User: The target is a site-specific integrase from an unclassified Flavobacterium, possibly a single domain.

Target sequence: MTNYLKKFQDYLQLERNYSSHTVLAYSKDLLFFQSHLAKHFEEDNLLNVNYNQIRSWIIFLSENEISNTSINRKIASLKAFYKYLLKSKQID

Starting antibody Fv, each chain numbered sequentially: VH: EVQLVESGGGLVQPGGSLRLSCAASGFTFSSRSMHWVRQAPGKGLEWVAYILRNFGLISYADSVKGRFTISADTSKNTAYLQMNSLRAEDTAVYYCARLYVDIYFGYYFDYWGQGTLVTVSS VL: DIQMTQSPSSLSASVGDRVTITCRASQSVANFLAWYQQKPGKAPKLLIYSATSLQSGVPSRFSGSRSGTDFTLTISSLQPEDFATYYCQQSFDFPYTFGQGTKVEIK

Advisor: All structures and binding effects here are computed predictions that await experimental testing.

User: Should I prioritize heavy p.Phe55Leu + p.Ile103Val?

Advisor: No, predicted binding falls sharply. Heavy Phe55 in CDR-H2 rests against target Ile58, Ser62, Asn68, Ile71 and Ile75, while heavy Ile103 in CDR-H3 makes a backbone hydrogen bond to target Asn64. The mutant has no reliable pose. Leucine may underfill that largely hydrophobic patch, but either replacement could be responsible.

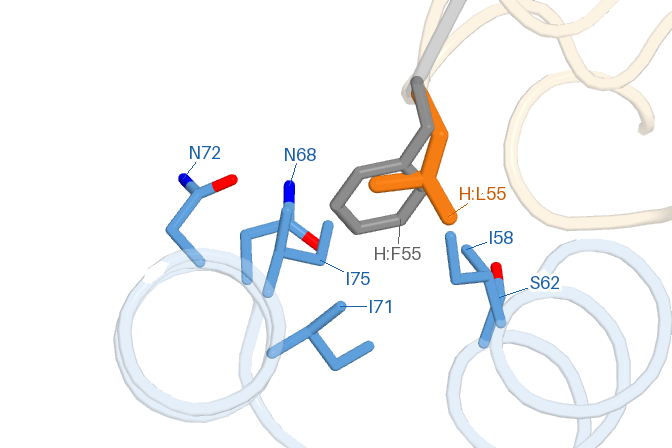
Heavy p.Phe55Leu overlaid on the parent pose near target Ile58, Ile71 and Ile75, with the old side chain gray, the new orange and the target blue. The close-ups each come from a single predicted structure, whose polar contacts are dashed; the text counts only contacts that most of the models share.

User: Is heavy p.Ser33Asn deleterious to binding?

Advisor: Yes, it is predicted to be highly deleterious. Heavy Ser33 in CDR-H1 touches target Ile59 and forms a backbone hydrogen bond with Glu63. Asparagine yields no dependable pose, perhaps because it is too bulky here.

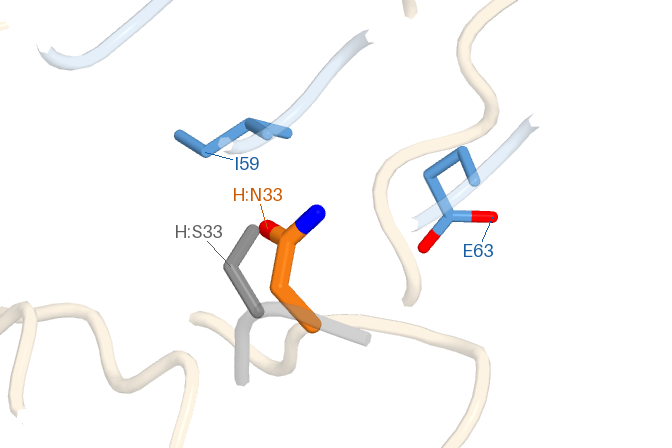
Heavy p.Ser33Asn beside target Ile59 and Glu63.

User: Is heavy p.Val101Lys predicted to bind more strongly?

Advisor: No, it appears to bind far more weakly. Heavy Val101 in CDR-H3 nestles against target Phe60 and Glu63, with backbone hydrogen bonds to Glu63 and Asn64. The mutant cannot be placed confidently. Despite the nearby glutamate, a long, charged side chain probably suits this spot poorly.

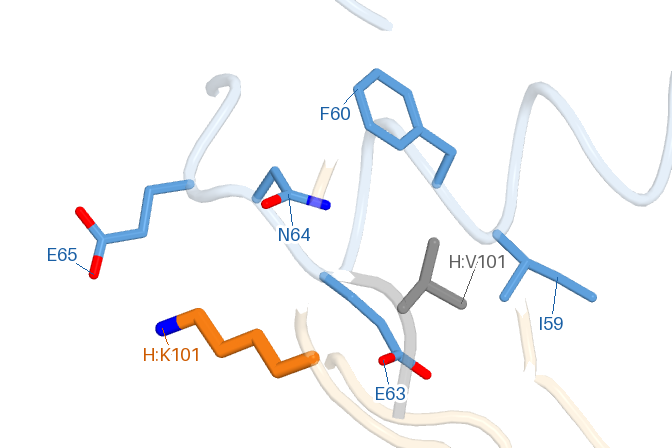
Heavy p.Val101Lys overlaid on the parent pose near target Phe60, Glu63 and Asn64.

User: Verdict on heavy p.Ile103Pro + light p.Phe92Tyr?

Advisor: Predicted beneficial, so this becomes the parent sequence. Heavy Pro103 trades the backbone hydrogen bond to target Asn64 for one to His40, and leans on Asn64. Light Tyr92 in CDR-L3 keeps the packing on target Phe41 and adds hydrogen bonds to its backbone and to Gln53, plausibly through the new hydroxyl. Heavy Val101 loses its bond to target Asn64, and heavy Phe105 its packing on target His36 and His40. Neither replacement can claim the gain alone.

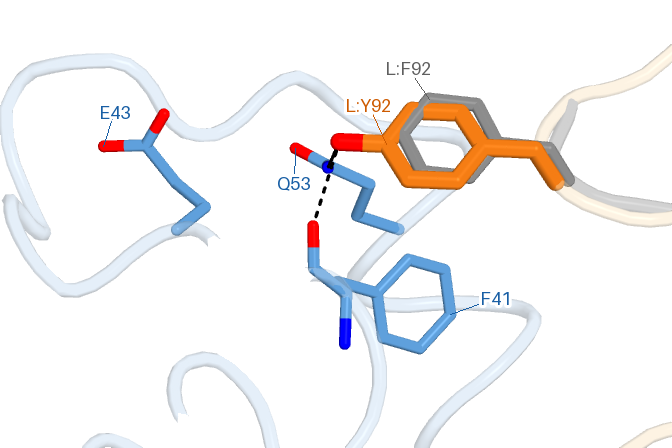
Light p.Phe92Tyr near target Phe41 and Gln53.

User: If we swap in light p.Phe32Leu, does the binder hold on any differently?

Advisor: Yes, it is predicted to hold much better and becomes the parent sequence. In CDR-L1, the phenylalanine touches target His40 and Phe41, the leucine only Phe41. Heavy Val101 regains its bond to target Asn64, and heavy Tyr107 gains packing and a hydrogen bond with target His36, though light Tyr92 releases target Gln53. The smaller hydrophobe may let CDR-H3 settle better.

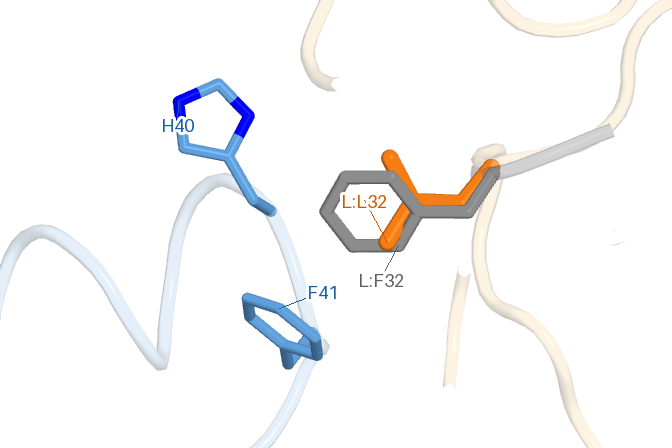
Light p.Phe32Leu beside target His40 and Phe41.

User: Should I prioritize heavy p.Phe105Tyr?

Advisor: No particular reason; predicted binding is about the same, and the parent sequence stays. Either ring at this CDR-H3 position only grazes target His40, so the hydroxyl seems to add little.

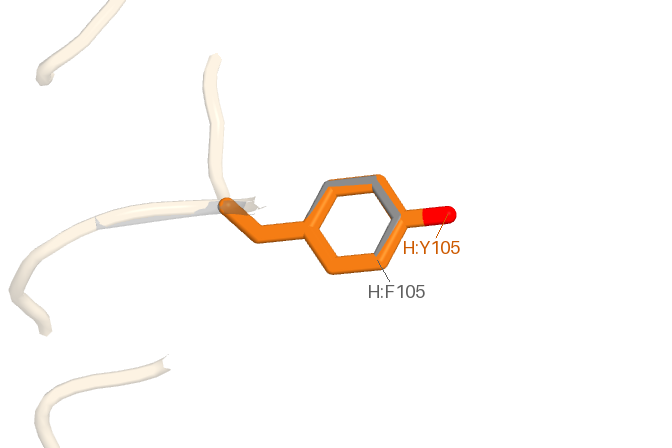
Heavy p.Phe105Tyr, with no target residue near enough to draw.

User: Is heavy p.Ser31Asp + p.Leu52Ile deleterious?

Advisor: Yes, by prediction. Heavy position 31 in CDR-H1 keeps its backbone hydrogen bond to target Ser62. Heavy Leu52 in CDR-H2 spans target Ile58, Ile59 and Ser62, whereas isoleucine reaches only Ile59. Its earlier branching may fit this helix less well, though the aspartate could also contribute.

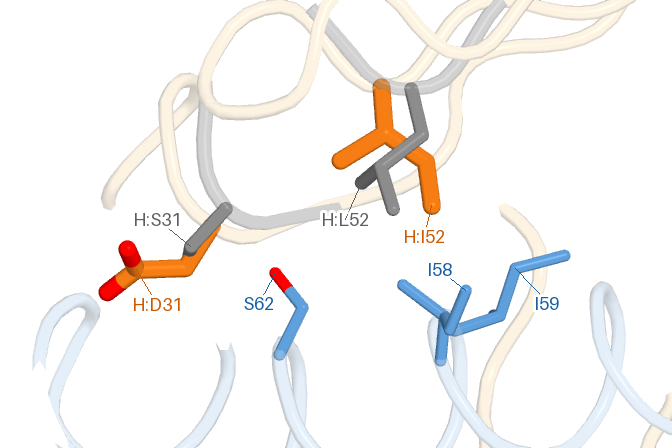
Heavy p.Leu52Ile + p.Ser31Asp near target Ile58, Ile59 and Ser62.

User: Is heavy p.Val101Ser + p.Tyr104Asn with light p.Ala30Val + p.Asp93Glu predicted to bind more strongly?

Advisor: No, it appears far weaker. Heavy Ser101 keeps valine's contacts and adds a hydrogen bond to target Glu63, and heavy Asn104 bonds to target Lys39, which the tyrosine only skims. Light Val30, like alanine, touches target Phe41 and Glu42. However, light Glu93 loses aspartate's hydrogen bond to target Asn52, and light Tyr92 its bond to the target Phe41 backbone. The new polar contacts apparently fail to compensate, but no single cause stands out.

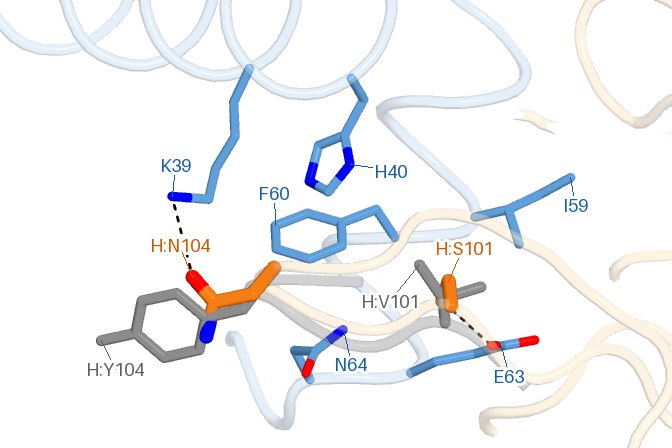
Heavy p.Val101Ser + p.Tyr104Asn near target Lys39, Phe60 and Glu63.

User: Verdict on heavy p.Tyr50Val + light p.Leu32Asn?

Advisor: Predicted detrimental. Heavy Tyr50 in CDR-H2 lies against target Ile59, while valine makes no lasting contact. Light Asn32 exchanges packing on target Phe41 for a hydrogen bond to the His40 backbone. Both give up hydrophobic contact, a likely reason for the decline.

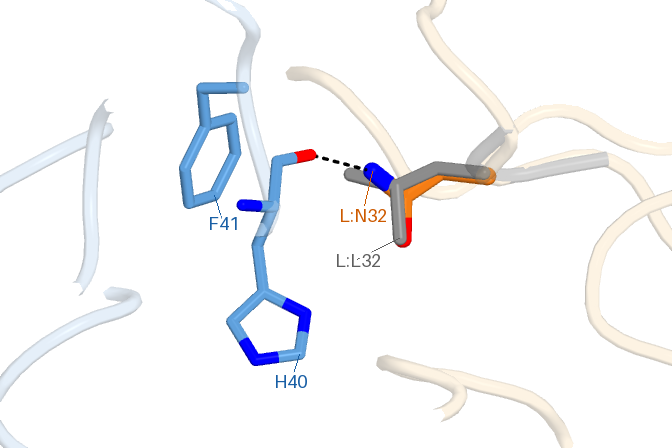
Light p.Leu32Asn beside target His40 and Phe41.

User: If we swap in heavy p.Tyr100Arg + p.Tyr107Phe with light p.Tyr92Arg + p.Asp93Glu, does the hold change?

Advisor: Yes, the predicted hold is much weaker. Heavy Phe107 still covers target His36, Phe41 and Ser56 but, lacking the hydroxyl, loses the hydrogen bonds to His36 and the Ser56 backbone. Light Glu93 again lets go of target Asn52. Light Arg92 preserves tyrosine's contacts, and heavy position 100 stays marginal to target Glu63. The lost bonds are plausible causes, though none is tested separately.

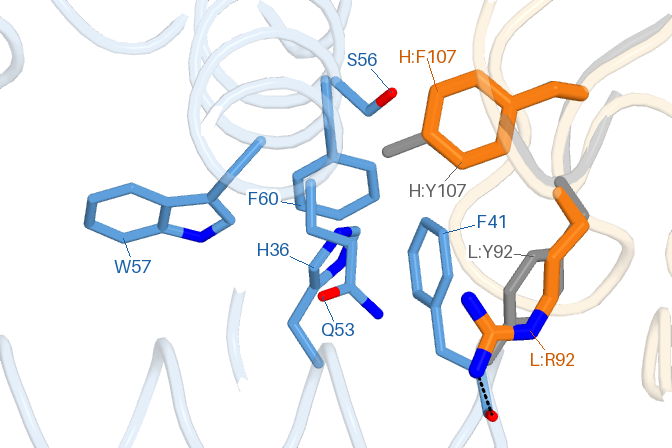
Heavy p.Tyr107Phe + light p.Tyr92Arg near target His36, Phe41 and Ser56.

User: Should I prioritize heavy p.Leu52Asn + p.Pro103Thr + p.Tyr107Thr with light p.Phe94Tyr?

Advisor: No, predicted binding drops steeply. Heavy Asn52, Thr103 and Thr107 merely brush the target, giving up their predecessors' packing and hydrogen bonds. Light Tyr94 in CDR-L3 still touches target Asn52 but loses the backbone bond to it and the contact with Ile59. The pose shifts, and heavy Ser33 and Tyr50 also leave target Ile59, so the damage cannot be pinned on one replacement.

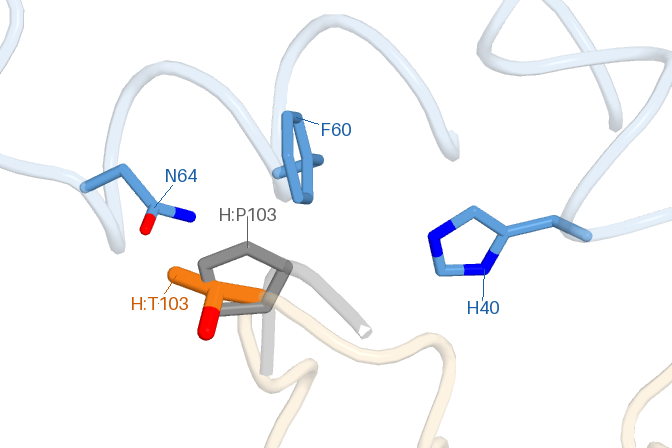
Heavy p.Pro103Thr near target His40, Phe60 and Asn64.

User: Is heavy p.Ser31Asn + p.Leu52Ile + p.Tyr104Pro with light p.Ala30Pro deleterious?

Advisor: Yes, severely so in the prediction. Heavy Ile52 again reaches only target Ile59. Heavy Asn31 and light Pro30 keep the existing contacts, and heavy position 104 remains peripheral. Elsewhere, heavy Tyr50 leaves target Ile59, heavy Leu57 leaves target Arg55, and heavy Val101 loses its bond to target Glu63. The prolines may distort their loops, though that is uncertain.

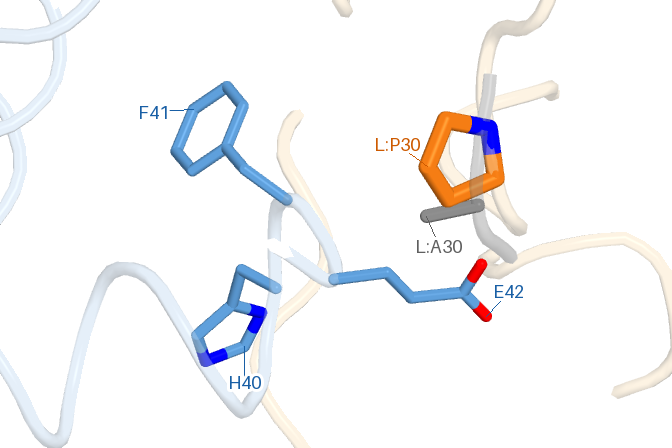
Light p.Ala30Pro near target Phe41 and Glu42.

User: Is heavy p.Leu52Asn + light p.Leu32Phe predicted to bind more strongly?

Advisor: No, it appears much weaker, with no trustworthy pose. It undoes the favorable light Leu32 against target Phe41 and puts a polar side chain where heavy Leu52 meets target Ile58 and Ile59. Both probably contribute.

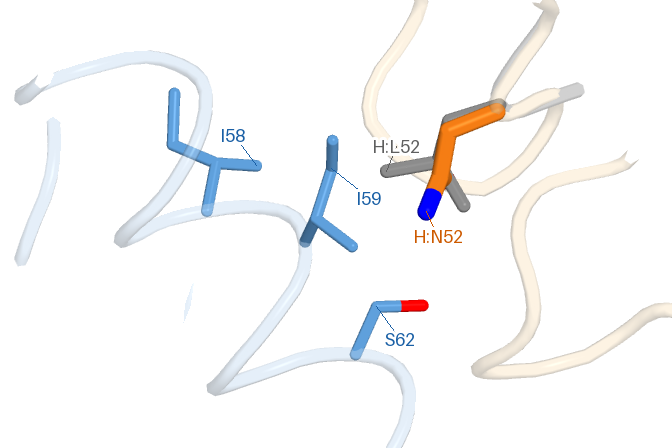
Heavy p.Leu52Asn overlaid on the parent pose near target Ile58, Ile59 and Ser62.

User: Verdict on light p.Ala30Arg?

Advisor: Predicted strongly detrimental. In CDR-L1, arginine gains a salt bridge to target Glu42 and a hydrogen bond to the Ala38 backbone, but loses alanine's contact with Phe41. These contacts do not readily explain so large a fall. Light Arg66 already pairs with target Glu42, so another positive charge may offer little.

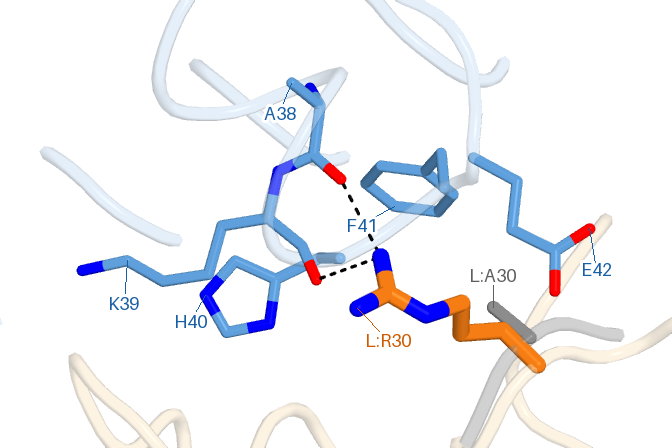
Light p.Ala30Arg near target Ala38, Phe41 and Glu42.

User: If we swap in heavy p.Ser31Thr + p.Arg32His + p.Tyr100Asn + p.Phe105Tyr, does the hold change?

Advisor: Yes, the predicted hold improves, making this the parent sequence. Heavy Thr31 keeps the backbone bond to target Ser62, and heavy His32 in CDR-H1 stays against target Glu63 without arginine's salt bridge. Heavy Asn100 and Tyr105 remain at the fringe. The contacts leave the gain unexplained, and only p.Phe105Tyr has been assessed alone, with little effect.

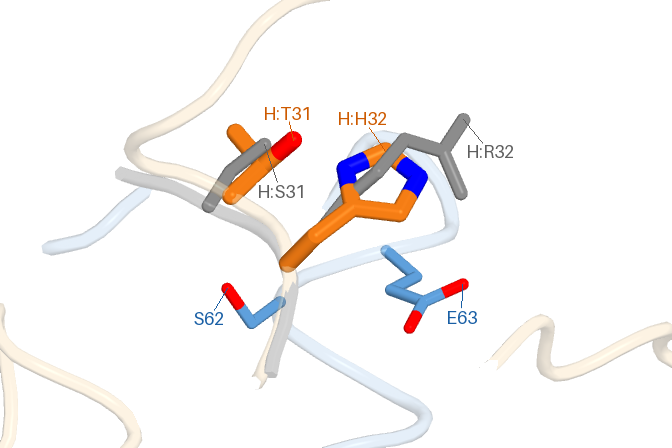
Heavy p.Ser31Thr + p.Arg32His beside target Ser62 and Glu63.

User: Should I prioritize heavy p.Leu52Gln + light p.Asp93Leu?

Advisor: No, predicted binding falls, so the parent sequence stays. Heavy Gln52 trades leucine's packing for a hydrogen bond to target Ser62, while light Leu93 trades the hydrogen bond to target Asn52 for packing. Each may be mismatched, one polar against isoleucines and the other hydrophobic against an amide.

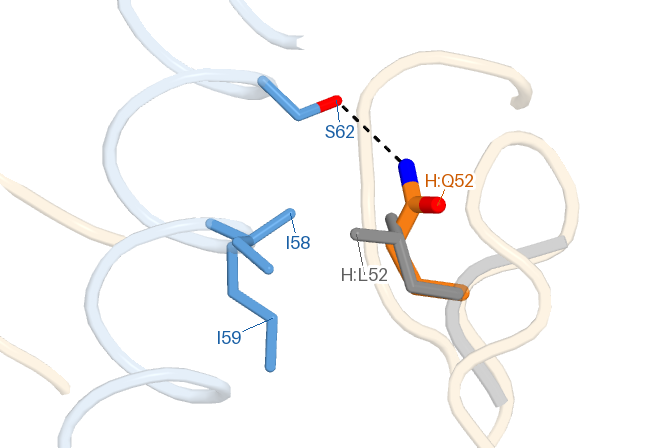
Heavy p.Leu52Gln near target Ile58, Ile59 and Ser62.

User: Which design is best overall, and what does this target want?

Advisor: The best carries heavy p.Ser31Thr + p.Arg32His + p.Tyr100Asn + p.Ile103Pro + p.Phe105Tyr and light p.Phe32Leu + p.Phe92Tyr. It is predicted to bind far better than the start, with a confidently modelled interface.

Final sequence: VH: EVQLVESGGGLVQPGGSLRLSCAASGFTFSTHSMHWVRQAPGKGLEWVAYILRNFGLISYADSVKGRFTISADTSKNTAYLQMNSLRAEDTAVYYCARLNVDPYYGYYFDYWGQGTLVTVSS VL: DIQMTQSPSSLSASVGDRVTITCRASQSVANLLAWYQQKPGKAPKLLIYSATSLQSGVPSRFSGSRSGTDFTLTISSLQPEDFATYYCQQSYDFPYTFGQGTKVEIK

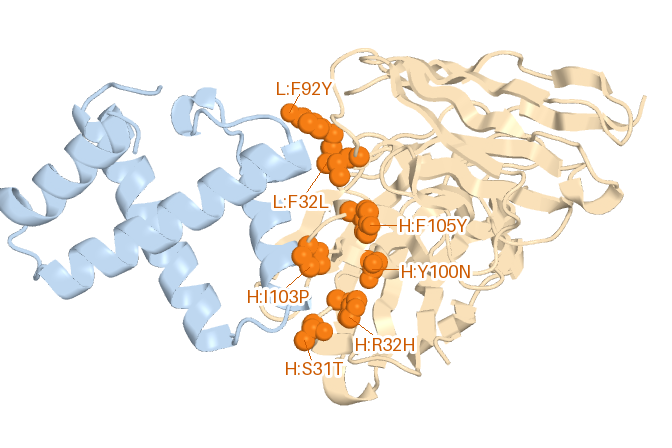
The whole final complex, with the target pale blue, the binder pale orange and side chains that differ from the start as orange spheres.

The predictions favor hydrophobic cover for target Ile58, Ile59, Ile71 and Ile75, supplied by heavy Tyr50, Leu52 and Phe55 together with light Phe94. Near target Phe60, Glu63 and Asn64, they favor compact residues: heavy Ser33, Val101 and Pro103. Around target Phe41, they favor small light Ala30 and medium-sized, hydrophobic light Leu32, the clearest single gain. The preferred designs also retain the hydrogen bonds of heavy Tyr107 to target His36 and Ser56, light Tyr92 to target Phe41, and light Asp93 to target Asn52.

The predictions argue against asparagine at heavy 33, lysine at heavy 101, and arginine at light 30. Every mutant replacing heavy Leu52 or light Asp93 also fares worse, though always alongside other replacements. Avoid trading hydrophobic packing for a new hydrogen bond or salt bridge, which repeatedly accompanies weaker predicted binding here.